The target is a bacterial UPF0033 domain-containing protein: MTIPIHIHKLDTRGFLCPIPIIKLKKLVDGLDIEDGGKQIIKLYSDDPVSDVDVRAWCLDNGQELGGLEKKGKDFIFKIIVRI

The starting antibody Fv, numbered sequentially along each chain, is: VH: QVQLVQSGAEVKKPGSSVKVSCKASGGSISNSVVSWVRQAPGQGLEWMGWILAMYDSANYAQKFQGRVIITADESSNTAYMELNSLKSEDTAVYYCAKGDDPSSRRKGYSRGYEFGIWGQGTMVTVSS VL: DIVLTQTPLSLPVSLGDQASISCRSSQSLLLSDAWTLLHWYLQKPGQSPKLLIYKVSDRFSGVPDRFSGSGSGTDFTLKISRVEAEDLGVYFCSQGVRFNQITFGAGTKLELK

The predicted pose of the binder on its target:
């Protein structure tokens, strides 16, 4: 039996802190995890401070920062949701 | 130019609550971070928390978590800070302060936490 | 928590003097794109704080050019090239690197000798 993997795209490019982490929190709070599936969020940001804020948010909320990809000025965070 | 006008001074008993208002004019509070900062007599500045009303989102300093509630009423363009279970050490001037709209700062120069606009302050005295 | 330590706590001056105020951070404030969210405020007696300098060195609107800020990483300085009477009061540095932790230095009182 394979566990379902749910990938959510959250695009916050064009917004400055704290808006990206507000949107991240709202997405996580609204997740439906009834099937026990793995939840992954791909967070897009072009705010240079988001590296600090996303890491702090993950730590404060017990979430795992699974990776960071940089494409030019864009950041793509991989967040593995822990409930 | 945006101005922030706060409610008047209050004298409170220990164990009670206080709710301070902060009304904006000349601009909206909805799309800006509004913070609350306090200053005990002869002391420095202490950040309490912020609200971003358009997202109905507030965040609190850990010291005040569970005691402070920051809200906003967009229709009256007013932010509020409520502090519960007052103690004598809560005697302070309470300020609201506002930065720029985070959605308008494309280059990451600021987060709206550089407080360019301050209310006049509200003295809250907690004594029996 | 990020602690900001200001020195000196009291700075007596004569009008026309140059003044220099230090703010030291317990952790680097340098962000990944070399942005540093360290700010300076002046609080005159009986008044609200007023923003002077943001992001280390950027003067806020209406702030005279005799005020300048510098520094990086953990060590920051506010300079006043020629102190005027209106400059007297308490100076605070602040940082806002994290969304949930805004902290202030204890203040430096600029006062007449």
């Amino acid at each position: 039996m394979t566990i379902p993997i749910h990938i959510h795209k959250l695009d916050t490019r064009g917004f400055l802190c704290p808006i990206p982490i507000i949107k991240l929190k709202k997405l996580v709070d609204g997740l439906d995890i009834e099937d026990g599936g793995k939840q992954i969020i791909k967070l897009y940001s072009d705010d240079p401070v988001s590296d600090v804020d996303v890491r702090a948010w993950c730590l404060d909320n017990g979430q795992e920062l699974g990776g960071l990809e940089k494409k030019g000025k864009d950041f793509i965070f991989k967040i593995i949701v822990r409930i | 130019q945006v101005q922030l006008v706060q409610s008047g001074a209050e004298v409170k008993k220990p164990g009670s609550s206080v709710k301070v208002s902060c009304k904006a004019s000349g601009g909206s509070i909805s799309n800006s971070v509004v913070s609350w900062v306090r200053q005990a007599p002869g002391q420095g500045l202490e950040w309490m928390g912020w609200i971003l009303a358009m997202y109905d989102s507030a965040n609190y300093a850990q010291k005040f978590q569970g005691r402070v509630i920051i809200t906003a009423d967009e229709s009256s363009n007013t932010a509020y800070m409520e502090l519960n279970s007052l103690k004598s050490e809560d005697t302070a001037v309470y300020y609201c302060a506002k930065g720029d709209d985070p959605s308008s700062r494309r280059k990451g120069y600021s987060r709206g936490y550089e407080f360019g606009i301050w209310g006049q302050g509200t003295m809250v005295t907690v004594s029996s | 928590d990020i602690v900001l330590t200001q020195t000196p706590l009291s700075l007596p001056v004569s009008l026309g003097d140059q003044a220099s105020i230090s703010c030291r951070s317990s952790q680097s404030l340098l962000l990944s794109d070399a942005w540093t969210l360290l700010h300076w405020y002046l609080q005159k007696p009986g008044q609200s704080p007023k923003l002077l300098i943001y992001k280390v060195s950027d003067r806020f609107s209406g702030v005279p050019d005799r005020f300048s800020g510098s520094g990086s990483g953990t060590d920051f300085t506010l300079k006043i090239s020629r102190v005027e009477a209106e400059d007297l009061g308490v100076y605070f540095c602040s940082q806002g690197v994290r969304f949930n932790q805004i902290t202030f230095g204890a203040g430096t009182k600029l006062e007449l000798k």

All structures and outcomes here are computed predictions, not laboratory measurements.

What does VH P102->R/Y113->W do to the starting design? Predicted binding is essentially unchanged, so the parent stays. VH P102 lay against target P18 and I19 and made a backbone hydrogen bond to target L16, while VH Y113 only grazed the surface. Neither replacement holds a steady contact, and the contacts do not explain why that costs so little.

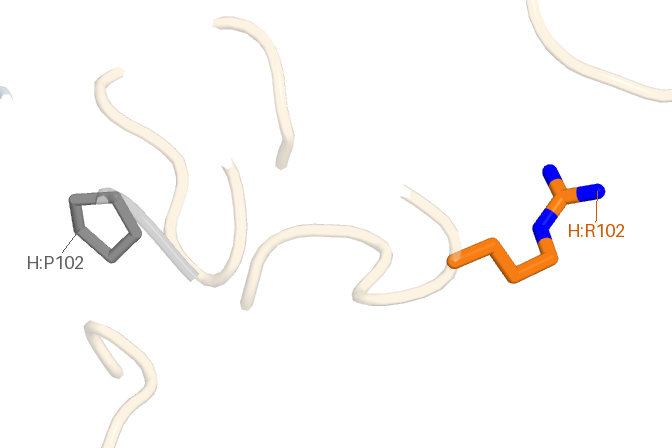
VH P102->R, with the old binder overlaid on the new pose and the old side chain gray, the new orange and no target residue (otherwise blue) near enough to draw. In every panel, a dashed line is a polar contact in that particular model; the description keeps to bonds found in a majority of the models.

How does VH V33->I/Y55->S fare? Predicted affinity is far lower, and the complex cannot be modelled reliably. VH V33 met target P18, while VH Y55 in CDR-H2 covered target I19, I22 and K23. Serine may be too small for that largely hydrophobic patch, though isoleucine could also crowd the proline.

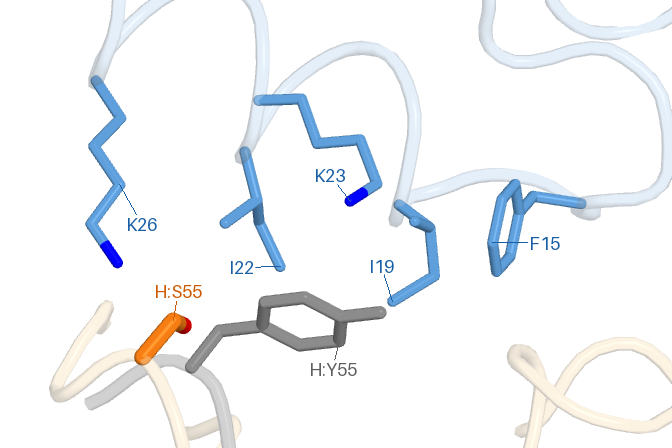
VH Y55->S beside target I19, I22, K23 and K26.

What about VH S57->A with VL F99->Y? Predicted binding is improved, and this mutant becomes the parent. VH A57 touches target I22, as serine did. In CDR-L3, VL Y99 keeps phenylalanine's contacts with target I21, D53, A56 and W57 and adds a hydrogen bond to target D60. The new hydroxyl is a plausible cause, but alanine may also suit its nonpolar neighbour better.

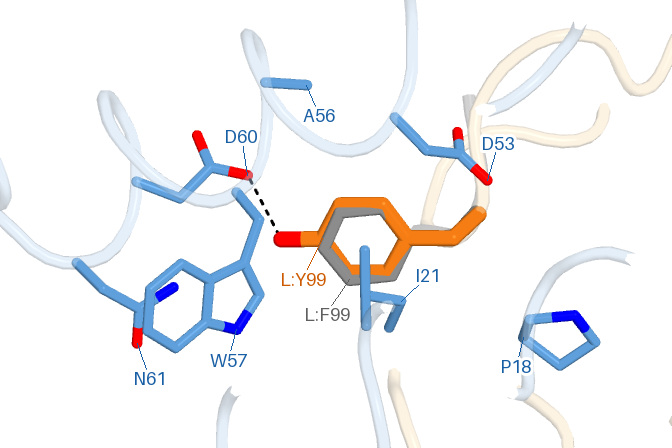
VL F99->Y among target I21, D53, A56, W57 and D60.

Does VH G108->D/R111->Y make a difference? Predicted affinity stays about level, and the parent is kept. VH R111 trades its salt bridge with target D47 for a tyrosine hydrogen bond and added packing against target L16 and C17, perhaps an even exchange. VH 108 has no lasting contact either way.

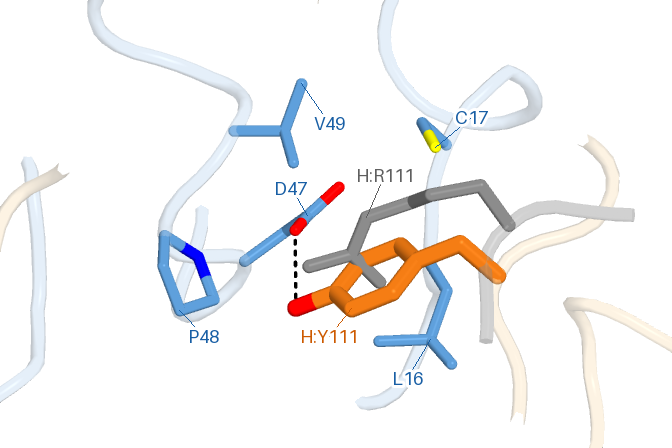
VH R111->Y near target L16, C17, D47 and V49.

What happens with VH R111->N and VL R98->D? Predicted binding is sharply reduced, with no dependable model of the complex. VH R111 paired with target D47, and VL R98 lay near target D53 and D60. Removing two positive charges and adding a negative one beside these acids could create repulsion.

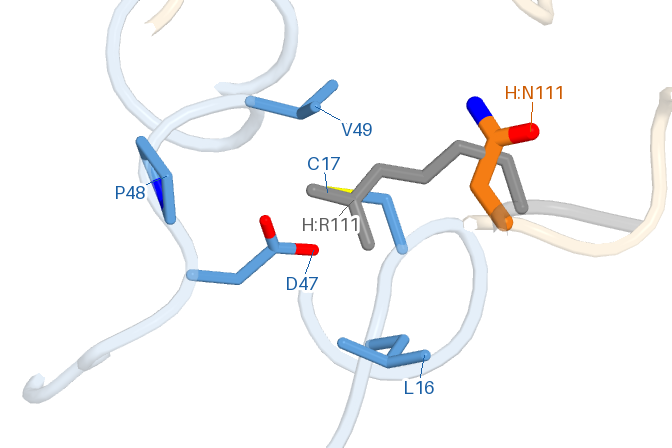
VH R111->N, overlaid on the earlier pose, near target C17, D47 and V49.

How do VH Y55->T and VL Y99->H perform together? The mutant has much lower predicted affinity. VH T55 only brushes target I19 and I22, which tyrosine covered. VL H99 gains a hydrogen bond to target D53 but loses target A56 and D60. Both smaller side chains seem to lack the reach of tyrosine.

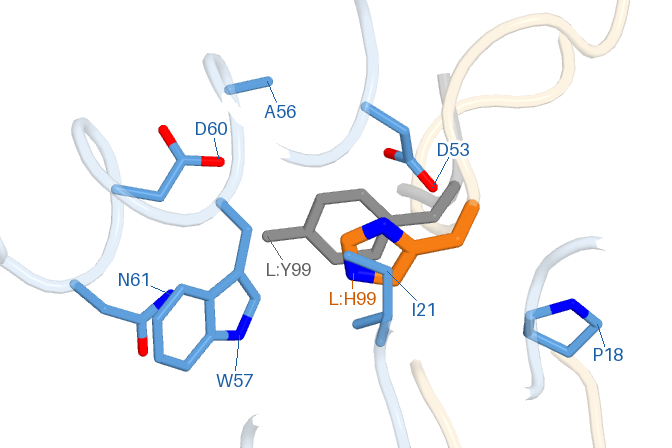
VL Y99->H among target I21, D53, A56, W57 and D60.

What comes of VH A57->I with VL S32->I? Predicted binding is greatly reduced. VH I57 reaches target K26 as well as I22, and VL I32 rests against target D51 and F75, where serine made only glancing contacts. The added contacts do not explain the loss, though branched bulk may fit poorly, especially beside an aspartate.

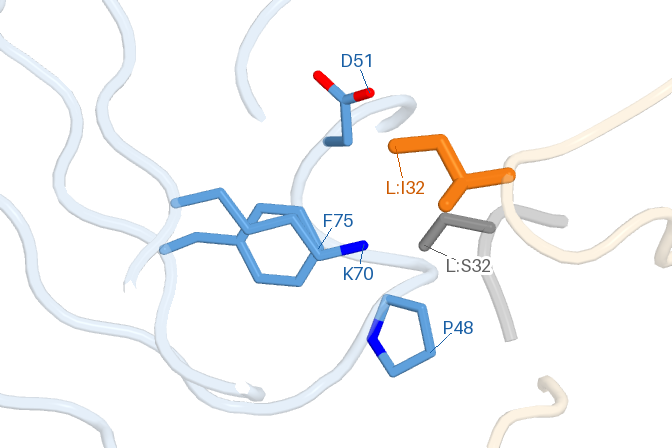
VL S32->I near target P48, D51, K70 and F75.

And VH L52->N/G108->L with VL D33->N? Predicted affinity is lower. VH L52 spanned target I19 and I22, but asparagine keeps only I22. VL N33 loosens from target P48, and VH L108 just skims target L16. A polar amide facing two isoleucines is one likely cost.

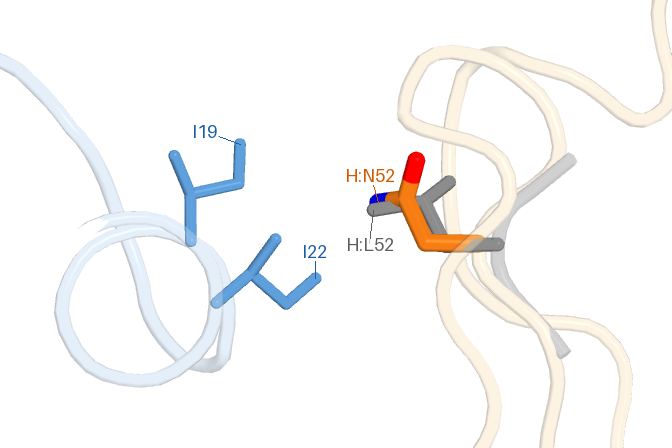
VH L52->N beside target I19 and I22.

Where does VH R105->G/G108->I with VL Y99->I lead? Predicted binding is heavily reduced. VH 105 lets go of target G14, and VH 108 stays out of contact. Of tyrosine's partners, VL I99 retains only target I21. The Fv shifts, and VL N100 also loses its hydrogen bond to target D60, suggesting that the ring helps seat CDR-L3.

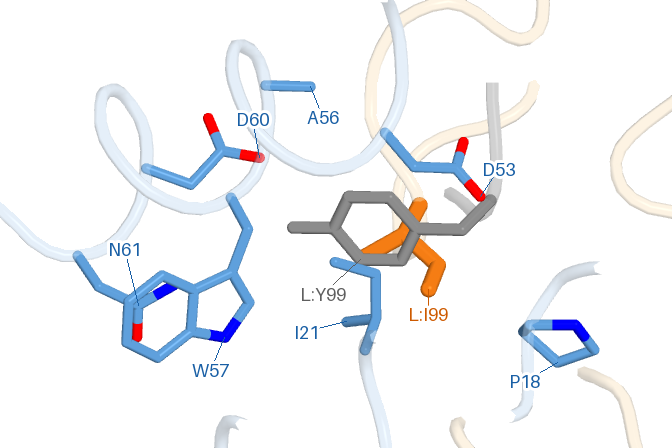
VL Y99->I with target I21, D53, W57 and D60.

What is the effect of VH S103->R/S110->K with VL Y99->F? Predicted affinity is much lower. VL F99 preserves the ring contacts but drops the hydrogen bond to target D60. VH R103 now presses on target I19, while VH K110, like serine, hardly reaches target L16. Both the missing hydroxyl and long, charged side chains near hydrophobic residues could contribute.

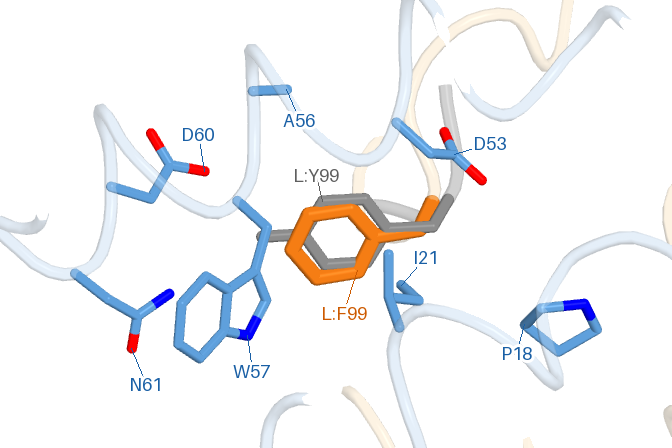
VL Y99->F among target I21, D53, W57 and D60.

How does VH R111->N/E114->D turn out? Predicted affinity is higher, making this the new parent. VH N111 gives up target D47 and V49 and settles against C17, while VH 114 stays off the target. Elsewhere, VH Y113 meets target C17 and VL S32 hydrogen-bonds to target K70. The salt bridge appears dispensable, which points to VL R98->D in the earlier mutant that also carried asparagine here.

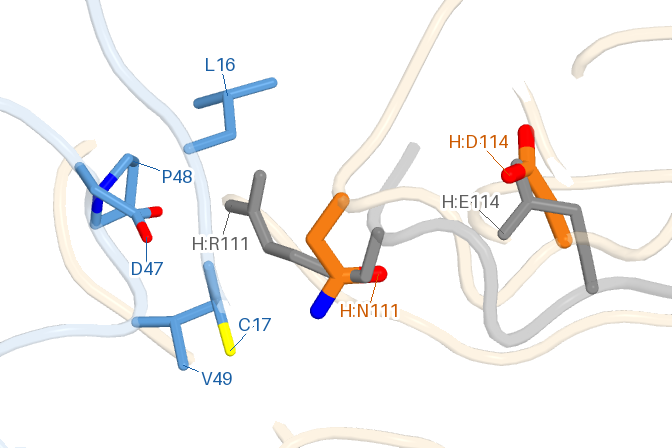
VH R111->N/E114->D with target L16, C17, D47 and V49.

What follows from VL W35->Y/Y99->I? A large drop in predicted affinity. VL Y35 keeps target P48 but loses L16. VL I99 touches target C17, P18 and I21 but leaves A56, W57 and D60. Isoleucine again seems a poor substitute for a flat ring with a polar tip, though it is never tested alone.

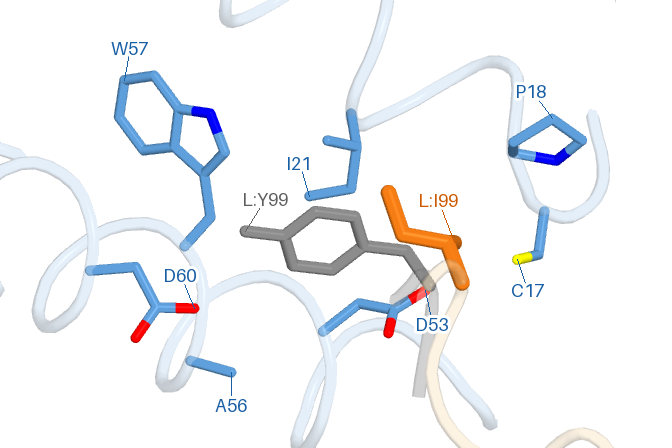
VL Y99->I with target C17, P18, I21, W57 and D60.

What does VH S103->Y/N111->R bring? Predicted binding is reduced. VH 103 moves from target F15 to L16, while VH R111 touches target C17 as asparagine did. Neighbouring VH P102 loses target P18 and its backbone hydrogen bond to target L16, so the bulky tyrosine may displace this part of CDR-H3.

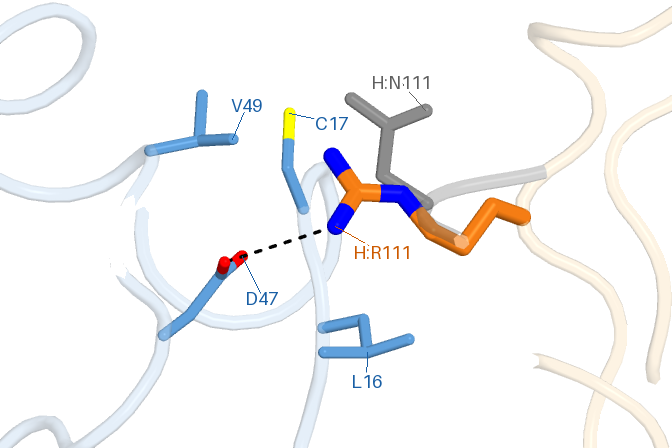
VH N111->R near target L16, C17, D47 and V49.

How about VH W50->Q/P102->F? Predicted affinity is far lower. VH W50 lay across target P18 and I22, whereas glutamine scarcely reaches P18. VH F102 keeps only target I19, losing the backbone bond to L16. Since replacing this proline cost little earlier, the missing tryptophan is the stronger suspect.

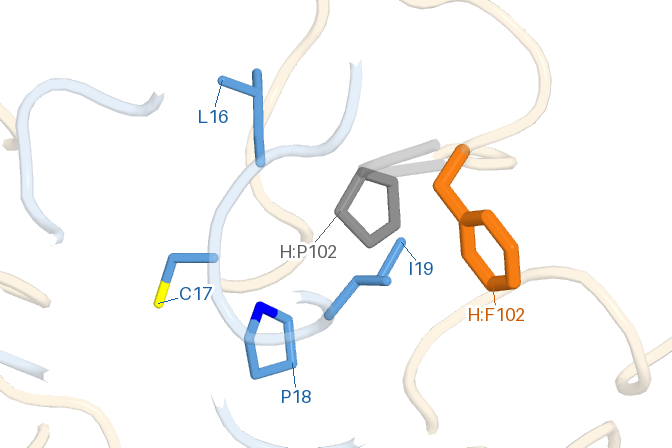
VH P102->F beside target L16, C17, P18 and I19.

What results from VH S103->T/N111->R with VL W35->T? Predicted binding is improved, and the mutant takes over as parent. VH T103 stays on target F15. VH R111 has no steady partner, and VL T35 gives up target L16 and P48. Meanwhile VH L52 gains target P18, VH Y55 gains target K23, and VH Y113 hydrogen-bonds to target D53. Removing tryptophan's bulk may let VH settle better, but no substitution is isolated.

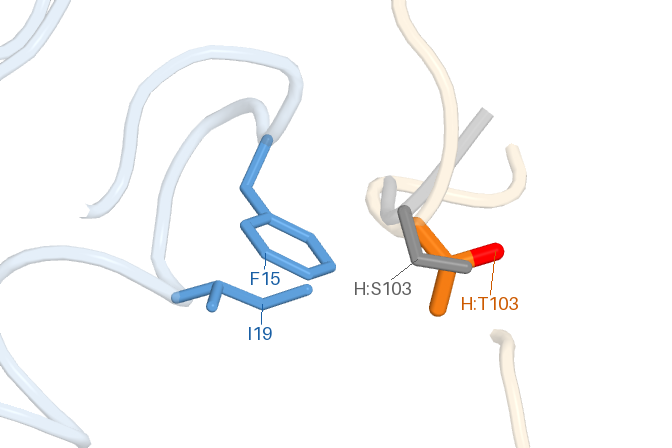
VH S103->T beside target F15 and I19.

What do VH R105->N and VL L31->F/R98->I do? Predicted affinity is lower. VH N105 moves closer to target G14, VL F31 adds target V52 to P48 and V49, and VL I98 keeps arginine's contacts with target V52 and A56. However, VH L52 loses target P18 and I19, and VH Y55 loses target K23. Local gains may come at the expense of CDR-H2.

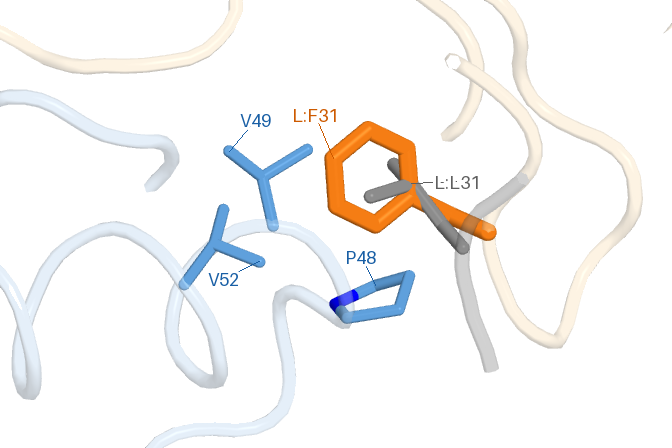
VL L31->F against target P48, V49 and V52.

The best design carries VH S57->A/S103->T/E114->D and VL W35->T/F99->Y, with VH 111 back at arginine. Its predicted affinity is far higher than that of the start.

Its sequence is: VH: QVQLVQSGAEVKKPGSSVKVSCKASGGSISNSVVSWVRQAPGQGLEWMGWILAMYDAANYAQKFQGRVIITADESSNTAYMELNSLKSEDTAVYYCAKGDDPTSRRKGYSRGYDFGIWGQGTMVTVSS VL: DIVLTQTPLSLPVSLGDQASISCRSSQSLLLSDATTLLHWYLQKPGQSPKLLIYKVSDRFSGVPDRFSGSGSGTDFTLKISRVEAEDLGVYFCSQGVRYNQITFGAGTKLELK

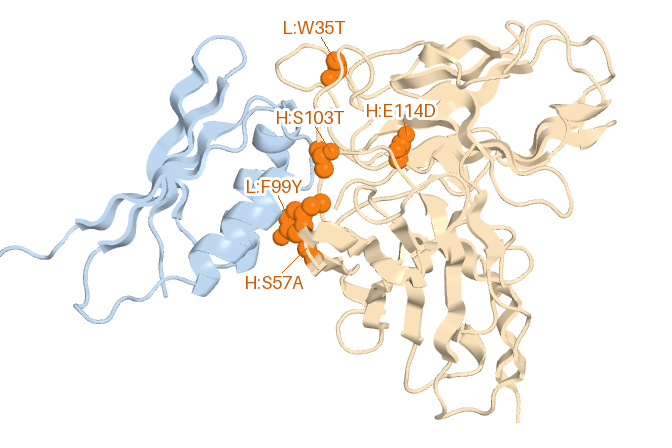
The final complex, with the target pale blue, the Fv pale orange and side chains that differ from the start as orange spheres.

The predictions favor broad hydrophobic cover of target P18, I19 and I22 by VH W50, L52 and Y55, with a small alanine at VH 57. They also favor tyrosine at VL 99, lying against target I21, A56 and W57 and hydrogen-bonding to target D60 alongside VL N100. In CDR-H3, a compact serine or threonine at VH 103 suits target F15, next to the backbone bond between VH P102 and target L16. VH 111 accepts varied side chains, and VL 35 need not be aromatic.

The substitutions they disfavor are smaller or more polar residues at VH 50, 52 and 55, loss of the tyrosine at VL 99, bulk at VH 57, VH 103 or VL 32, and an acid at VL 98 near the target's aspartates. Because every mutant combines substitutions, each of these preferences remains an inference.